# Mutations in an antibody Fv modelled against tick salivary protein 15 Iric-2

The starting design is an antibody Fv modelled on salivary protein 15 Iric-2 of Ixodes ricinus. Its heavy chain (HC) makes most of the interface, with a little help from its light chain (LC). All structures and outcomes are computed, with no laboratory measurement behind them.

Target sequence: ASTGKNPVGDAPNGKKNNITFNFPPYVPNHHAFASSLWKLCEESTPKPEMKIVDSRTTYTRRINDLQVNFKDCTFLCKRRFDNVTLDLPKNTPCGPKNQTCENKDQCVPHIPGC

Starting design: VH: QVQLQESGPGLVKPSETLSLTCTVSGFSISLANIHWVRQAPGKGLEWLGVIDDEGATNYNTPFTSRLTISVDTSKNQFSLKLSSVTAADTAVYYCARLLNNTLLHWGQGTLVTVSS VL: EIVLTQSPDFQSVTPKEKVTITCRASQSVSSFLHWYQQKPDQSPKLLIKHVSTLHSGIPSRFSGSGSGTDFTLTINSLEAEDAATYYCQQNNRLPPTFGQGTKLEIK

Structure prediction before any mutation:
């Protein structure tokens, strides 16, 4: 059974389109939010990567909905030989009372699956 | 609590293959980057290689012809094999987990002596 | 490959003194420079990450500074338990590399 793990960076096929994200209800459009985090991860400046000389060097970066910290406004970006903590966008909701990551000290923690 | 533990024979004969296992717990192996580092007696730290969550590896240049790093996800185990060993391969061998660009969690290390 | 050169290789120090260890990179490592402490018969332990951020539980007498190619670890008011070997490490480019180490002993 799904326990909240979501391989967003692994570009799910049709069988994975029914995956439910463990984001708080105050986050609108969970799929769009997940995609925005994936784009931030994909575009993040990496360490210098190995020279790519063939097709087996592709690696799809990943995020995980259980690795998003709404209290600290960060998320984990998994890269090939590295992982890094990145900032959530400043306009990200981080609490049920219109808190956003612009004012992190007003953010509240979220327990996944609630 | 994250734990890594190296195991394997402490004595290996010259020209044979050194074979070690790193057993891990306390983190998701599907997101792991496991590095192998060794330290010859009285010497500094030497990076050997890394394996990612998909089994892709990157080896330090001097070891590319002799080193194989692999993973068995069903056993939560990472393995290192170093072929054609000599006395110069005598060292303490560590596995370590990378998190946020740092080698944060280290095993206790295991000494491997290469001797007749 | 990025070569990290530490200075000094060895230092005998008196408790309560300030100790400075330098690490110079052969090319820029940006802020991906970390410091590890290794006591005899122990695994290395993360001390400072990303140049200047103390890892959880590390005493405030440790600090790091620098950028690009020149980095410094400072122990302000050395204590006896700080006798160890210290390594800088870059993880900006593969392969990750370590400095040769700086051994501190108590006089």
């Amino acid at each position: 059974a799904s326990t909240g793990k979501n391989p967003v960076g692994d570009a799910p096929n049709g069988k994975k389109n029914n995956i439910t994200f463990n984001f708080p209800p105050y986050v609108p459009n969970h799929h769009a939010f997940a995609s925005s985090l994936w784009k931030l991860c994909e575009e993040s400046t990496p360490k210098p990567e190995m020279k790519i000389v063939d097709s087996r060097t592709t690696y799809t970066r990943r995020i995980n909905d259980l690795q998003v910290n709404f209290k600290d406004c960060t998320f984990l970006c998994k890269r090939r030989f590295d992982n890094v903590t990145l900032d959530l966008p400043k306009n990200t909701p981080c609490g049920p009372k219109n808190q956003t990551c612009e004012n992190k000290d007003q953010c509240v923690p979220h327990i996944p699956g609630c | 609590q994250v734990q890594l533990q190296e195991s394997g024979p402490g004595l290996v004969k010259p020209s044979e293959t050194l074979s070690l296992t790193c057993t891990v717990s306390g983190f998701s192996i599907s997101l792991a980057n496991i590095h192998w580092v060794r330290q010859a007696p009285g010497k500094g730290l030497e990076w050997l290689g890394v394996i990612d969550d998909e089994g892709a590896t990157n080896y330090n240049t001097p070891f590319t012809s002799r080193l194989t790093i692999s993973v068995d996800t069903s056993k939560n185990q990472f393995s290192l094999k170093l072929s054609s060993v000599t006395a110069a391969d005598t060292a303490v061998y560590y596995c370590a987990r990378l998190l946020n660009n740092t080698l944060l969690h280290w095993g206790q290390g295991t000494l491997v002596t290469v001797s007749s | 490959e990025i070569v990290l050169t530490q200075s000094p290789d060895f230092q005998s120090v008196t408790p309560k003194e300030k100790v400075t260890i330098t690490c110079r990179a052969s090319q820029s490592v940006s802020s991906f420079l970390h410091w590890y402490q290794q006591k005899p018969d122990q695994s290395p332990k993360l001390l400072i990450k990303h140049v200047s951020t103390l890892h959880s539980g590390i005493p405030s007498r440790f600090s790091g500074s620098g950028s690009g190619t020149d980095f410094t670890l400072t122990i302000n008011s050395l204590e006896a338990e700080d006798a160890a070997t210290y390594y800088c490490q870059q993880n900006n480019r593969l392969p990750p590399t370590f400095g040769q180490g700086t051994k501190l002993e108590i006089k």

Numbering is sequential along each chain and follows no antibody scheme. Binder residues are marked HC or LC, and all others belong to the target.

The aromatic ring of target F81 lies against HC N33, HC V50, HC D52, HC N58 and LC L94. Three acids in CDR-H2 form salt bridges: HC D52 with R80, HC D53 with R62 and K78, and HC E54 with R62. CDR-H3 runs along a target strand, hydrogen bonding to D82, N83 and T85.

## Step 1: HC A56->Q

Against the starting design, the HC A56->Q variant ties on predicted affinity. The CDR-H2 alanine only grazes R80 and F81, and the longer glutamine brushes I52, V53, D54, T57 and F81 without a firm contact. Hydrogen bonds appear elsewhere, but HC N101 loses those to D82 and N83. The mutation is not kept.

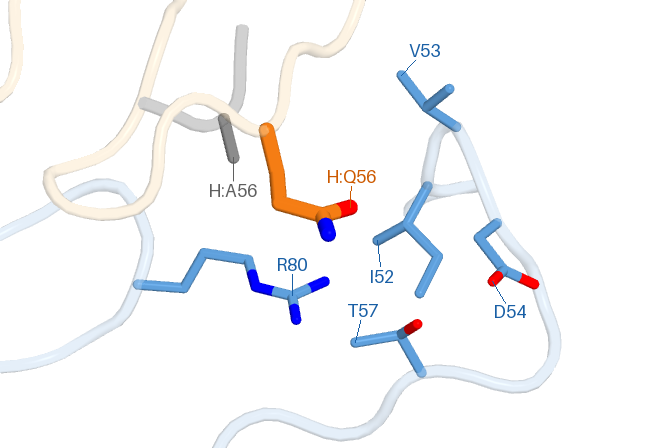
HC A56->Q, with the old side chain in gray, the new one in orange and target I52, V53, D54, T57 and R80 in blue. Only one of the repeated predictions is pictured each time, with dashes for its possible hydrogen bonds; the description keeps to bonds found in a majority of the models.

## Step 2: HC D52->N

With HC D52->N, binding is expected to increase greatly relative to the starting design. The neutral amide gives up the salt bridge to R80, hydrogen bonds to that residue's backbone and stays against F81. The pose shifts, so that CDR-H1 engages L76, K78 and N83 while HC D53 lets go of Y59 and R62.

Unlike aspartate, asparagine can donate a hydrogen bond, and it costs less to bury beside an aromatic ring, which may explain the gain. This variant becomes the best design so far.

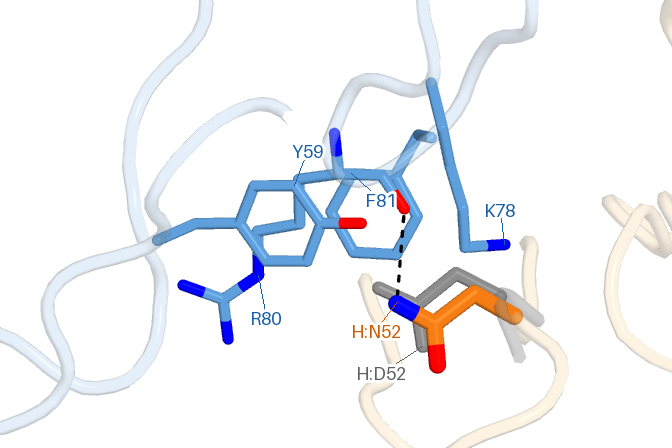
HC D52->N with target Y59, K78, R80 and F81.

## Step 3: HC D53->E and HC N101->E

For predicted binding, HC D53->E with HC N101->E is inconsequential. The longer HC E53 keeps the salt bridge to K78 and also reaches R62 and Y59. In CDR-H3, HC E101 loses the backbone hydrogen bond to D82 and only skims N83 and V84. The pose shifts and CDR-H1 exchanges partners, so gains and losses may cancel. Neither mutation is retained.

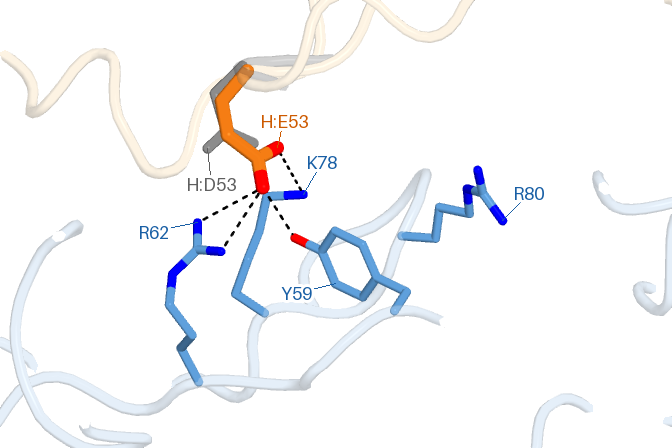
HC D53->E with target Y59, R62, K78 and R80, the old binder laid onto the new pose.

## Step 4: HC N58->A

The computed effect of HC N58->A on binding is neutral. Both residues rest against F81 from CDR-H2, which suggests that the amide is dispensable here. The pose moves and LC R93 gains a salt bridge to E49, while HC N52 slips off F81. The best design so far is unchanged.

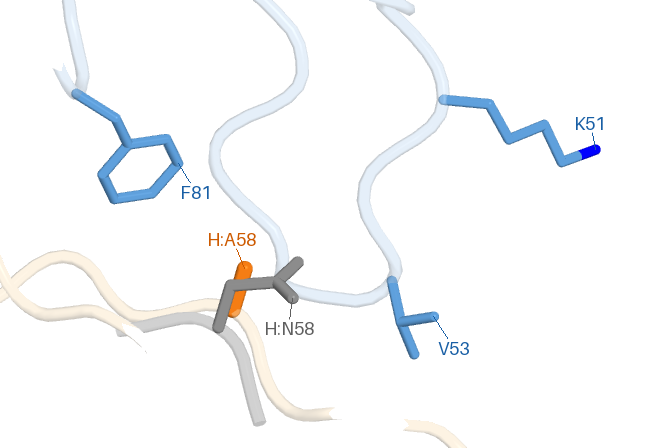
HC N58->A with target K51, V53 and F81.

## Step 5: HC L98->I and LC N91->Y

With HC L98->I and LC N91->Y, modelled binding stays put. In CDR-H3, isoleucine lies against D82 as leucine does, and neither can pair with its charge. In CDR-L3, tyrosine replaces a faint contact with K47 by packing against P48 in a target helix. That added contact brings no evident net benefit, and both mutations are dropped.

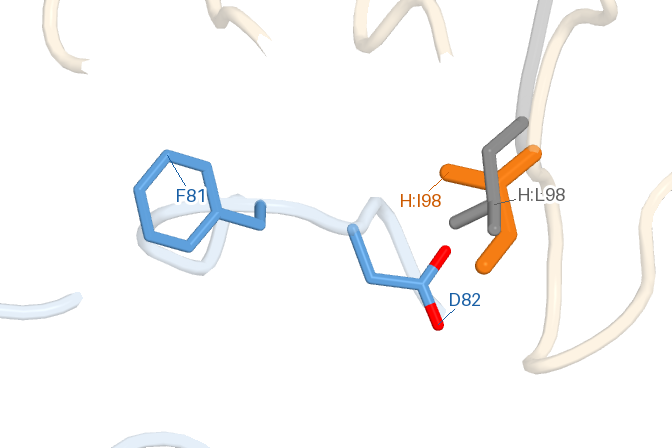
HC L98->I with target F81 and D82.

## Step 6: HC E54->D

If the binder acquires HC E54->D, the complex is predicted to be far less stable. The CDR-H2 glutamate forms a salt bridge with R62, and aspartate carries the same charge on a chain one carbon shorter. Lost reach is a plausible cause, but the variant cannot be placed reliably on the target, so no new contacts confirm it. HC E54 stays.

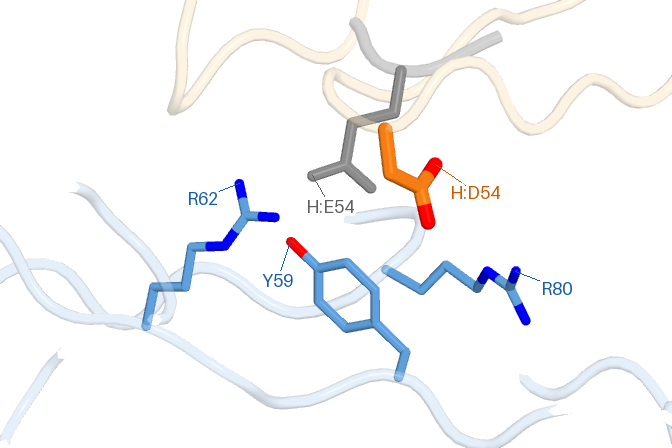
HC E54->D with target Y59, R62 and R80.

## Step 7: HC N33->V and HC L98->R

Against the best design so far, the variant with HC N33->V and HC L98->R wins on predicted affinity. In CDR-H1, valine still sits against F81 and D82, though without asparagine's hydrogen bond to the D82 backbone. Where HC L98 simply touches D82, arginine forms salt bridges with both E49 and D82 and lies along M50.

Pairing two target acids with one long cation is a likely source of the gain, although the valine may also contribute. Both mutations are carried forward with HC D52->N.

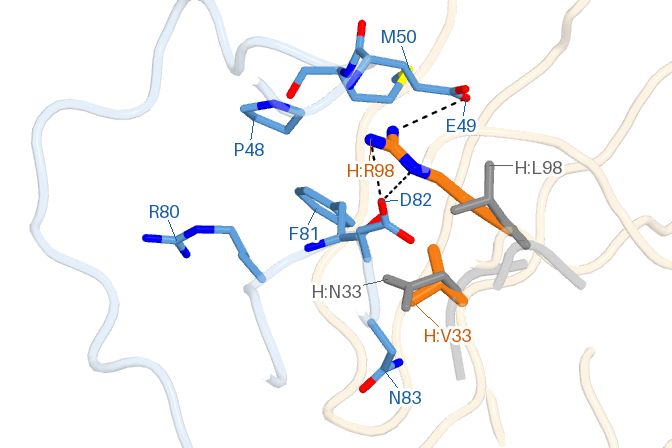
HC L98->R and HC N33->V with target P48, E49, M50, R80, F81, D82 and N83.

## Step 8: LC L94->F and LC P96->W

With LC L94->F and LC P96->W, binding is expected to stay level with the best design so far. In CDR-L3, LC L94 contacts M50 and I52, whereas phenylalanine meets E49, M50 and F81 and makes a backbone hydrogen bond with E49. LC P96 has no steady partner, and tryptophan only just reaches E49. Packing is lost between HC L31 and L76 and between LC N91 and E49, perhaps offsetting the additions. The pair is not kept.

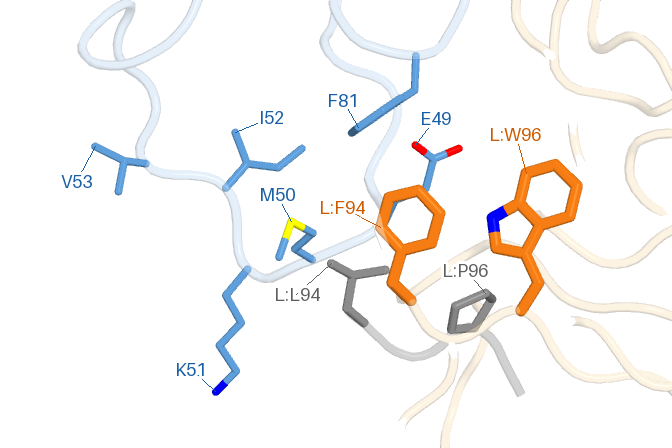
LC L94->F and LC P96->W with target E49, M50, K51, I52, V53 and F81.

## Step 9: HC N101->E and LC L94->F

HC N101->E with LC L94->F makes little difference to predicted binding. The glutamate keeps the backbone hydrogen bond to D82, touches K47 and adds a salt bridge to R79. It also puts negative charge near D82, so attraction and repulsion may balance. LC F94 trades the leucine's contacts with M50 and I52 for E49. Neither mutation goes forward.

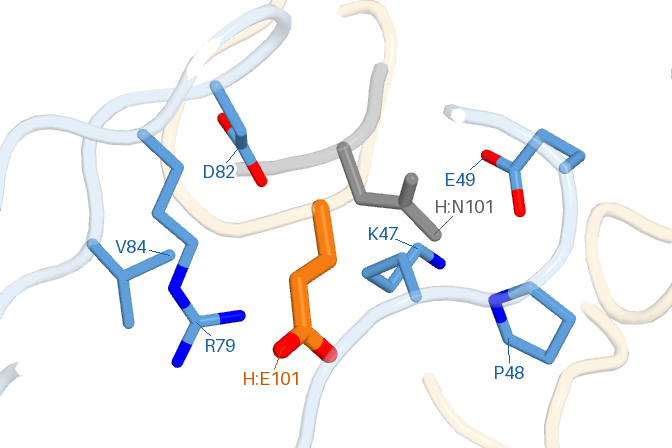
HC N101->E with target K47, P48, E49, R79, D82 and V84.

## Step 10: HC N101->K and LC N91->K

The computed effect of HC N101->K with LC N91->K on binding is negative. HC K101 retains the backbone bond to D82 and touches V84. LC K91 loses asparagine's hydrogen bond to E49, instead contacting M50 and bonding through its backbone to K47.

Neither lysine forms a salt bridge with the nearby acids, and in the shifted pose the bridge from HC E54 to R62 is gone. These changes may explain the decline, which cannot be assigned to either mutation alone. Both are dropped.

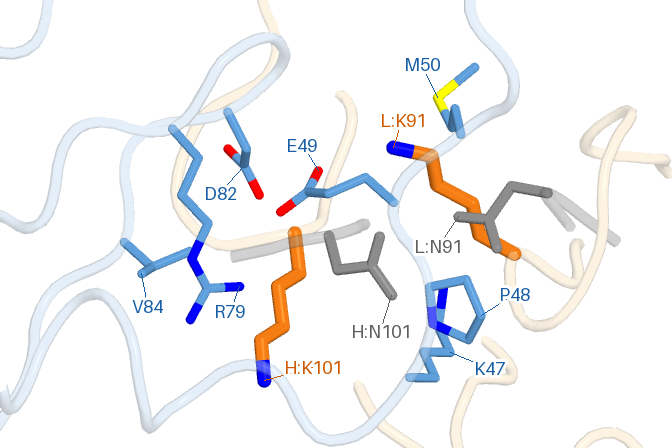
HC N101->K and LC N91->K with target K47, P48, E49, M50, R79, D82 and V84.

## Step 11: HC V33->F and LC L94->M

With HC V33->F and LC L94->M, modelled binding goes down sharply. Beforehand, HC V33 fits against F81 and D82, and LC L94 against M50 and I52. The variant has no dependable bound arrangement to inspect. A phenyl ring could crowd the F81 site, but this pair alone cannot establish that. The best design so far stands.

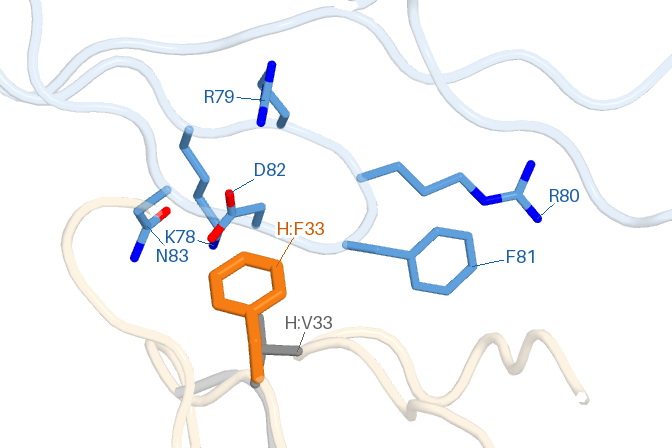
HC V33->F with target K78, R79, R80, F81, D82 and N83.

## Step 12: HC A56->D and LC P96->W

If the binder acquires HC A56->D and LC P96->W, the complex is predicted to be more stable. Aspartate keeps alanine's contact with F81 and adds a salt bridge to R80, the target residue that HC D52 pairs with in the starting design. LC W96 again only grazes E49, while HC R98 gains contact with F81.

Because the tryptophan is also part of the tie in step 8, the salt bridge is the likelier cause, though neither mutation is tested alone. Both join the best design so far.

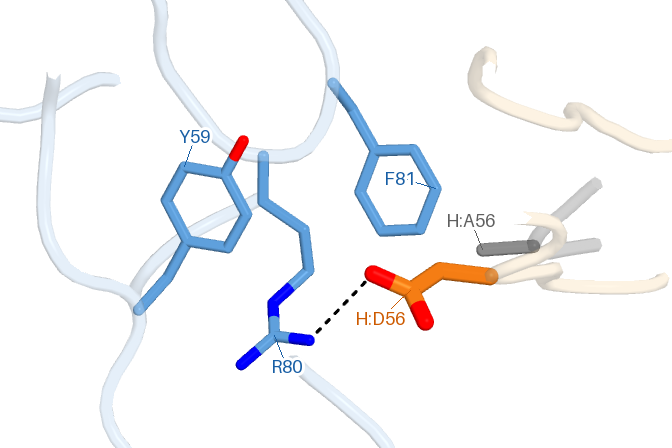
HC A56->D with target Y59, R80 and F81.

## Step 13: HC V50->R

Against the best design so far, HC V50->R ties on predicted affinity. The CDR-H2 arginine preserves valine's contact with F81 and adds a salt bridge to E49, while HC R98 comes away from F81. E49 already pairs with HC R98, so a second cation may have little to add. The valine stays.

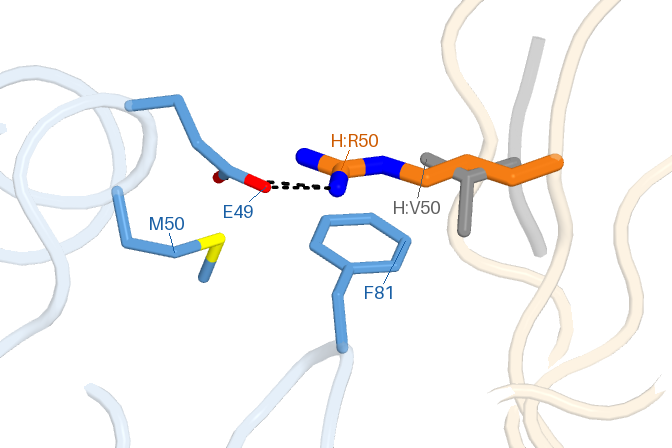
HC V50->R with target E49, M50 and F81.

## Step 14: HC S30->T and HC R98->T

With HC S30->T and HC R98->T, binding is expected to decrease relative to the best design so far. In CDR-H1, threonine makes the same backbone hydrogen bond to K78 as serine. HC T98 hydrogen bonds to D82, but this short, neutral residue loses the salt bridges and the contacts with F81. That loss is the more plausible cause, although it is not isolated. Neither mutation is kept.

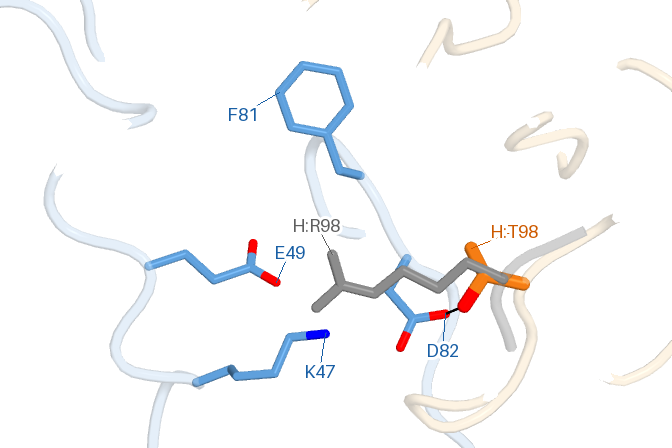
HC R98->T with target K47, E49, F81 and D82.

## Step 15: LC L94->M

For predicted binding, LC L94->M is inconsequential. Leucine now rests against E49, and the flexible methionine also reaches I52 and F81, while like charges draw closer elsewhere. Tolerance of methionine here points to HC V33->F as the problem in step 11, although the background differs. The leucine stays.

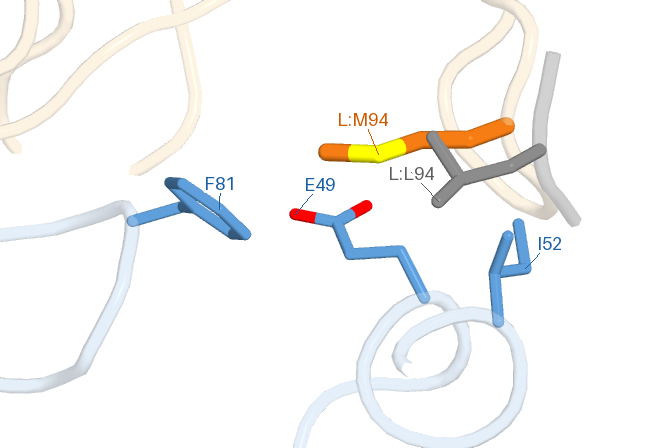
LC L94->M with target E49, I52 and F81.

## Step 16: HC R98->L and HC N101->L

The computed effect of HC R98->L with HC N101->L on binding is strongly negative. HC L98 touches D82 and makes a backbone hydrogen bond to N83, but the salt bridges to E49 and D82 disappear. HC L101 lies against K47, D82 and V84 without the earlier backbone bond to D82. CDR-H1 also loses its bonds to K78 and N83.

Surrounding the charged D82 with hydrocarbon is probably costly, though each leucine's share is unknown. Both mutations are dropped.

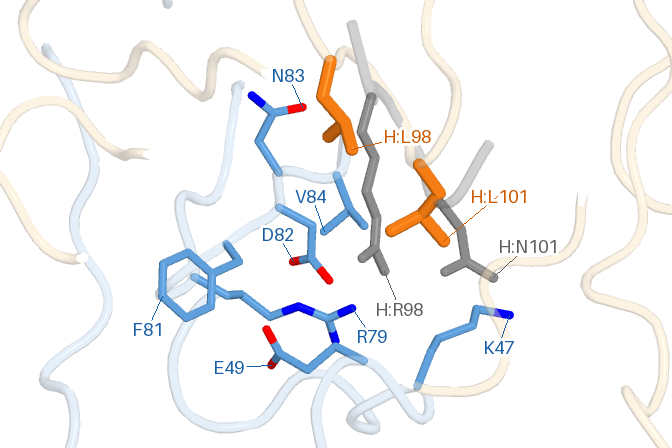
HC R98->L and HC N101->L with target K47, E49, R79, F81, D82, N83 and V84.

## The final design

The best design overall comes from step 12 and carries HC N33->V, HC D52->N, HC A56->D, HC L98->R and LC P96->W. It is predicted to bind far better than the starting design, with moderate confidence in the modelled interface.

Final design: VH: QVQLQESGPGLVKPSETLSLTCTVSGFSISLAVIHWVRQAPGKGLEWLGVINDEGDTNYNTPFTSRLTISVDTSKNQFSLKLSSVTAADTAVYYCARRLNNTLLHWGQGTLVTVSS VL: EIVLTQSPDFQSVTPKEKVTITCRASQSVSSFLHWYQQKPDQSPKLLIKHVSTLHSGIPSRFSGSGSGTDFTLTINSLEAEDAATYYCQQNNRLPWTFGQGTKLEIK

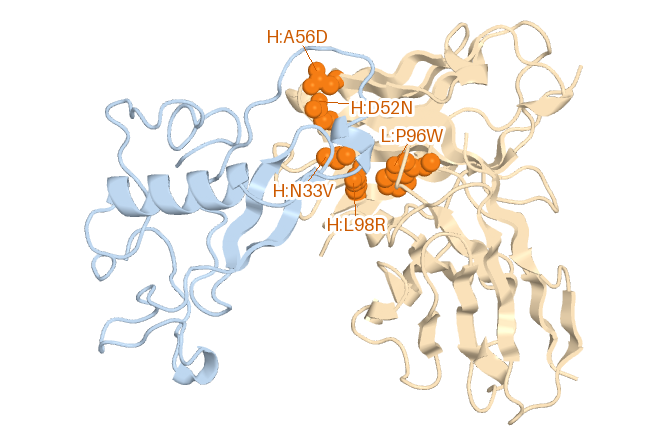
The whole final complex, with the target in pale blue, the binder in pale orange and side chains that differ from the start as orange spheres.

## What the predictions favor for this target

The predictions favor a binder centred on the target segment from K78 to T85, with modestly sized side chains such as HC V33 and HC N52 around F81. The clearest single preference is for a neutral amide over an acid at HC 52. HC S30, HC L31, HC N100 and HC N101 hold the segment through hydrogen bonds that mostly involve backbone.

Around this core, charges need suitable placement and reach. HC D53, HC E54 and HC D56 pair with K78, R62 and R80 respectively, while HC R98 bridges E49 and D82. Support for HC D56 and HC R98 comes only from paired mutations.

The predictions argue against shortening HC E54, placing a bulky ring at HC 33, replacing HC R98 with a smaller neutral residue, or adding lysines at HC 101 and LC 91 together. HC 50, HC 58 and LC 94 tolerate the single substitutions tried, but extra contacts there bring no predicted gain in binding.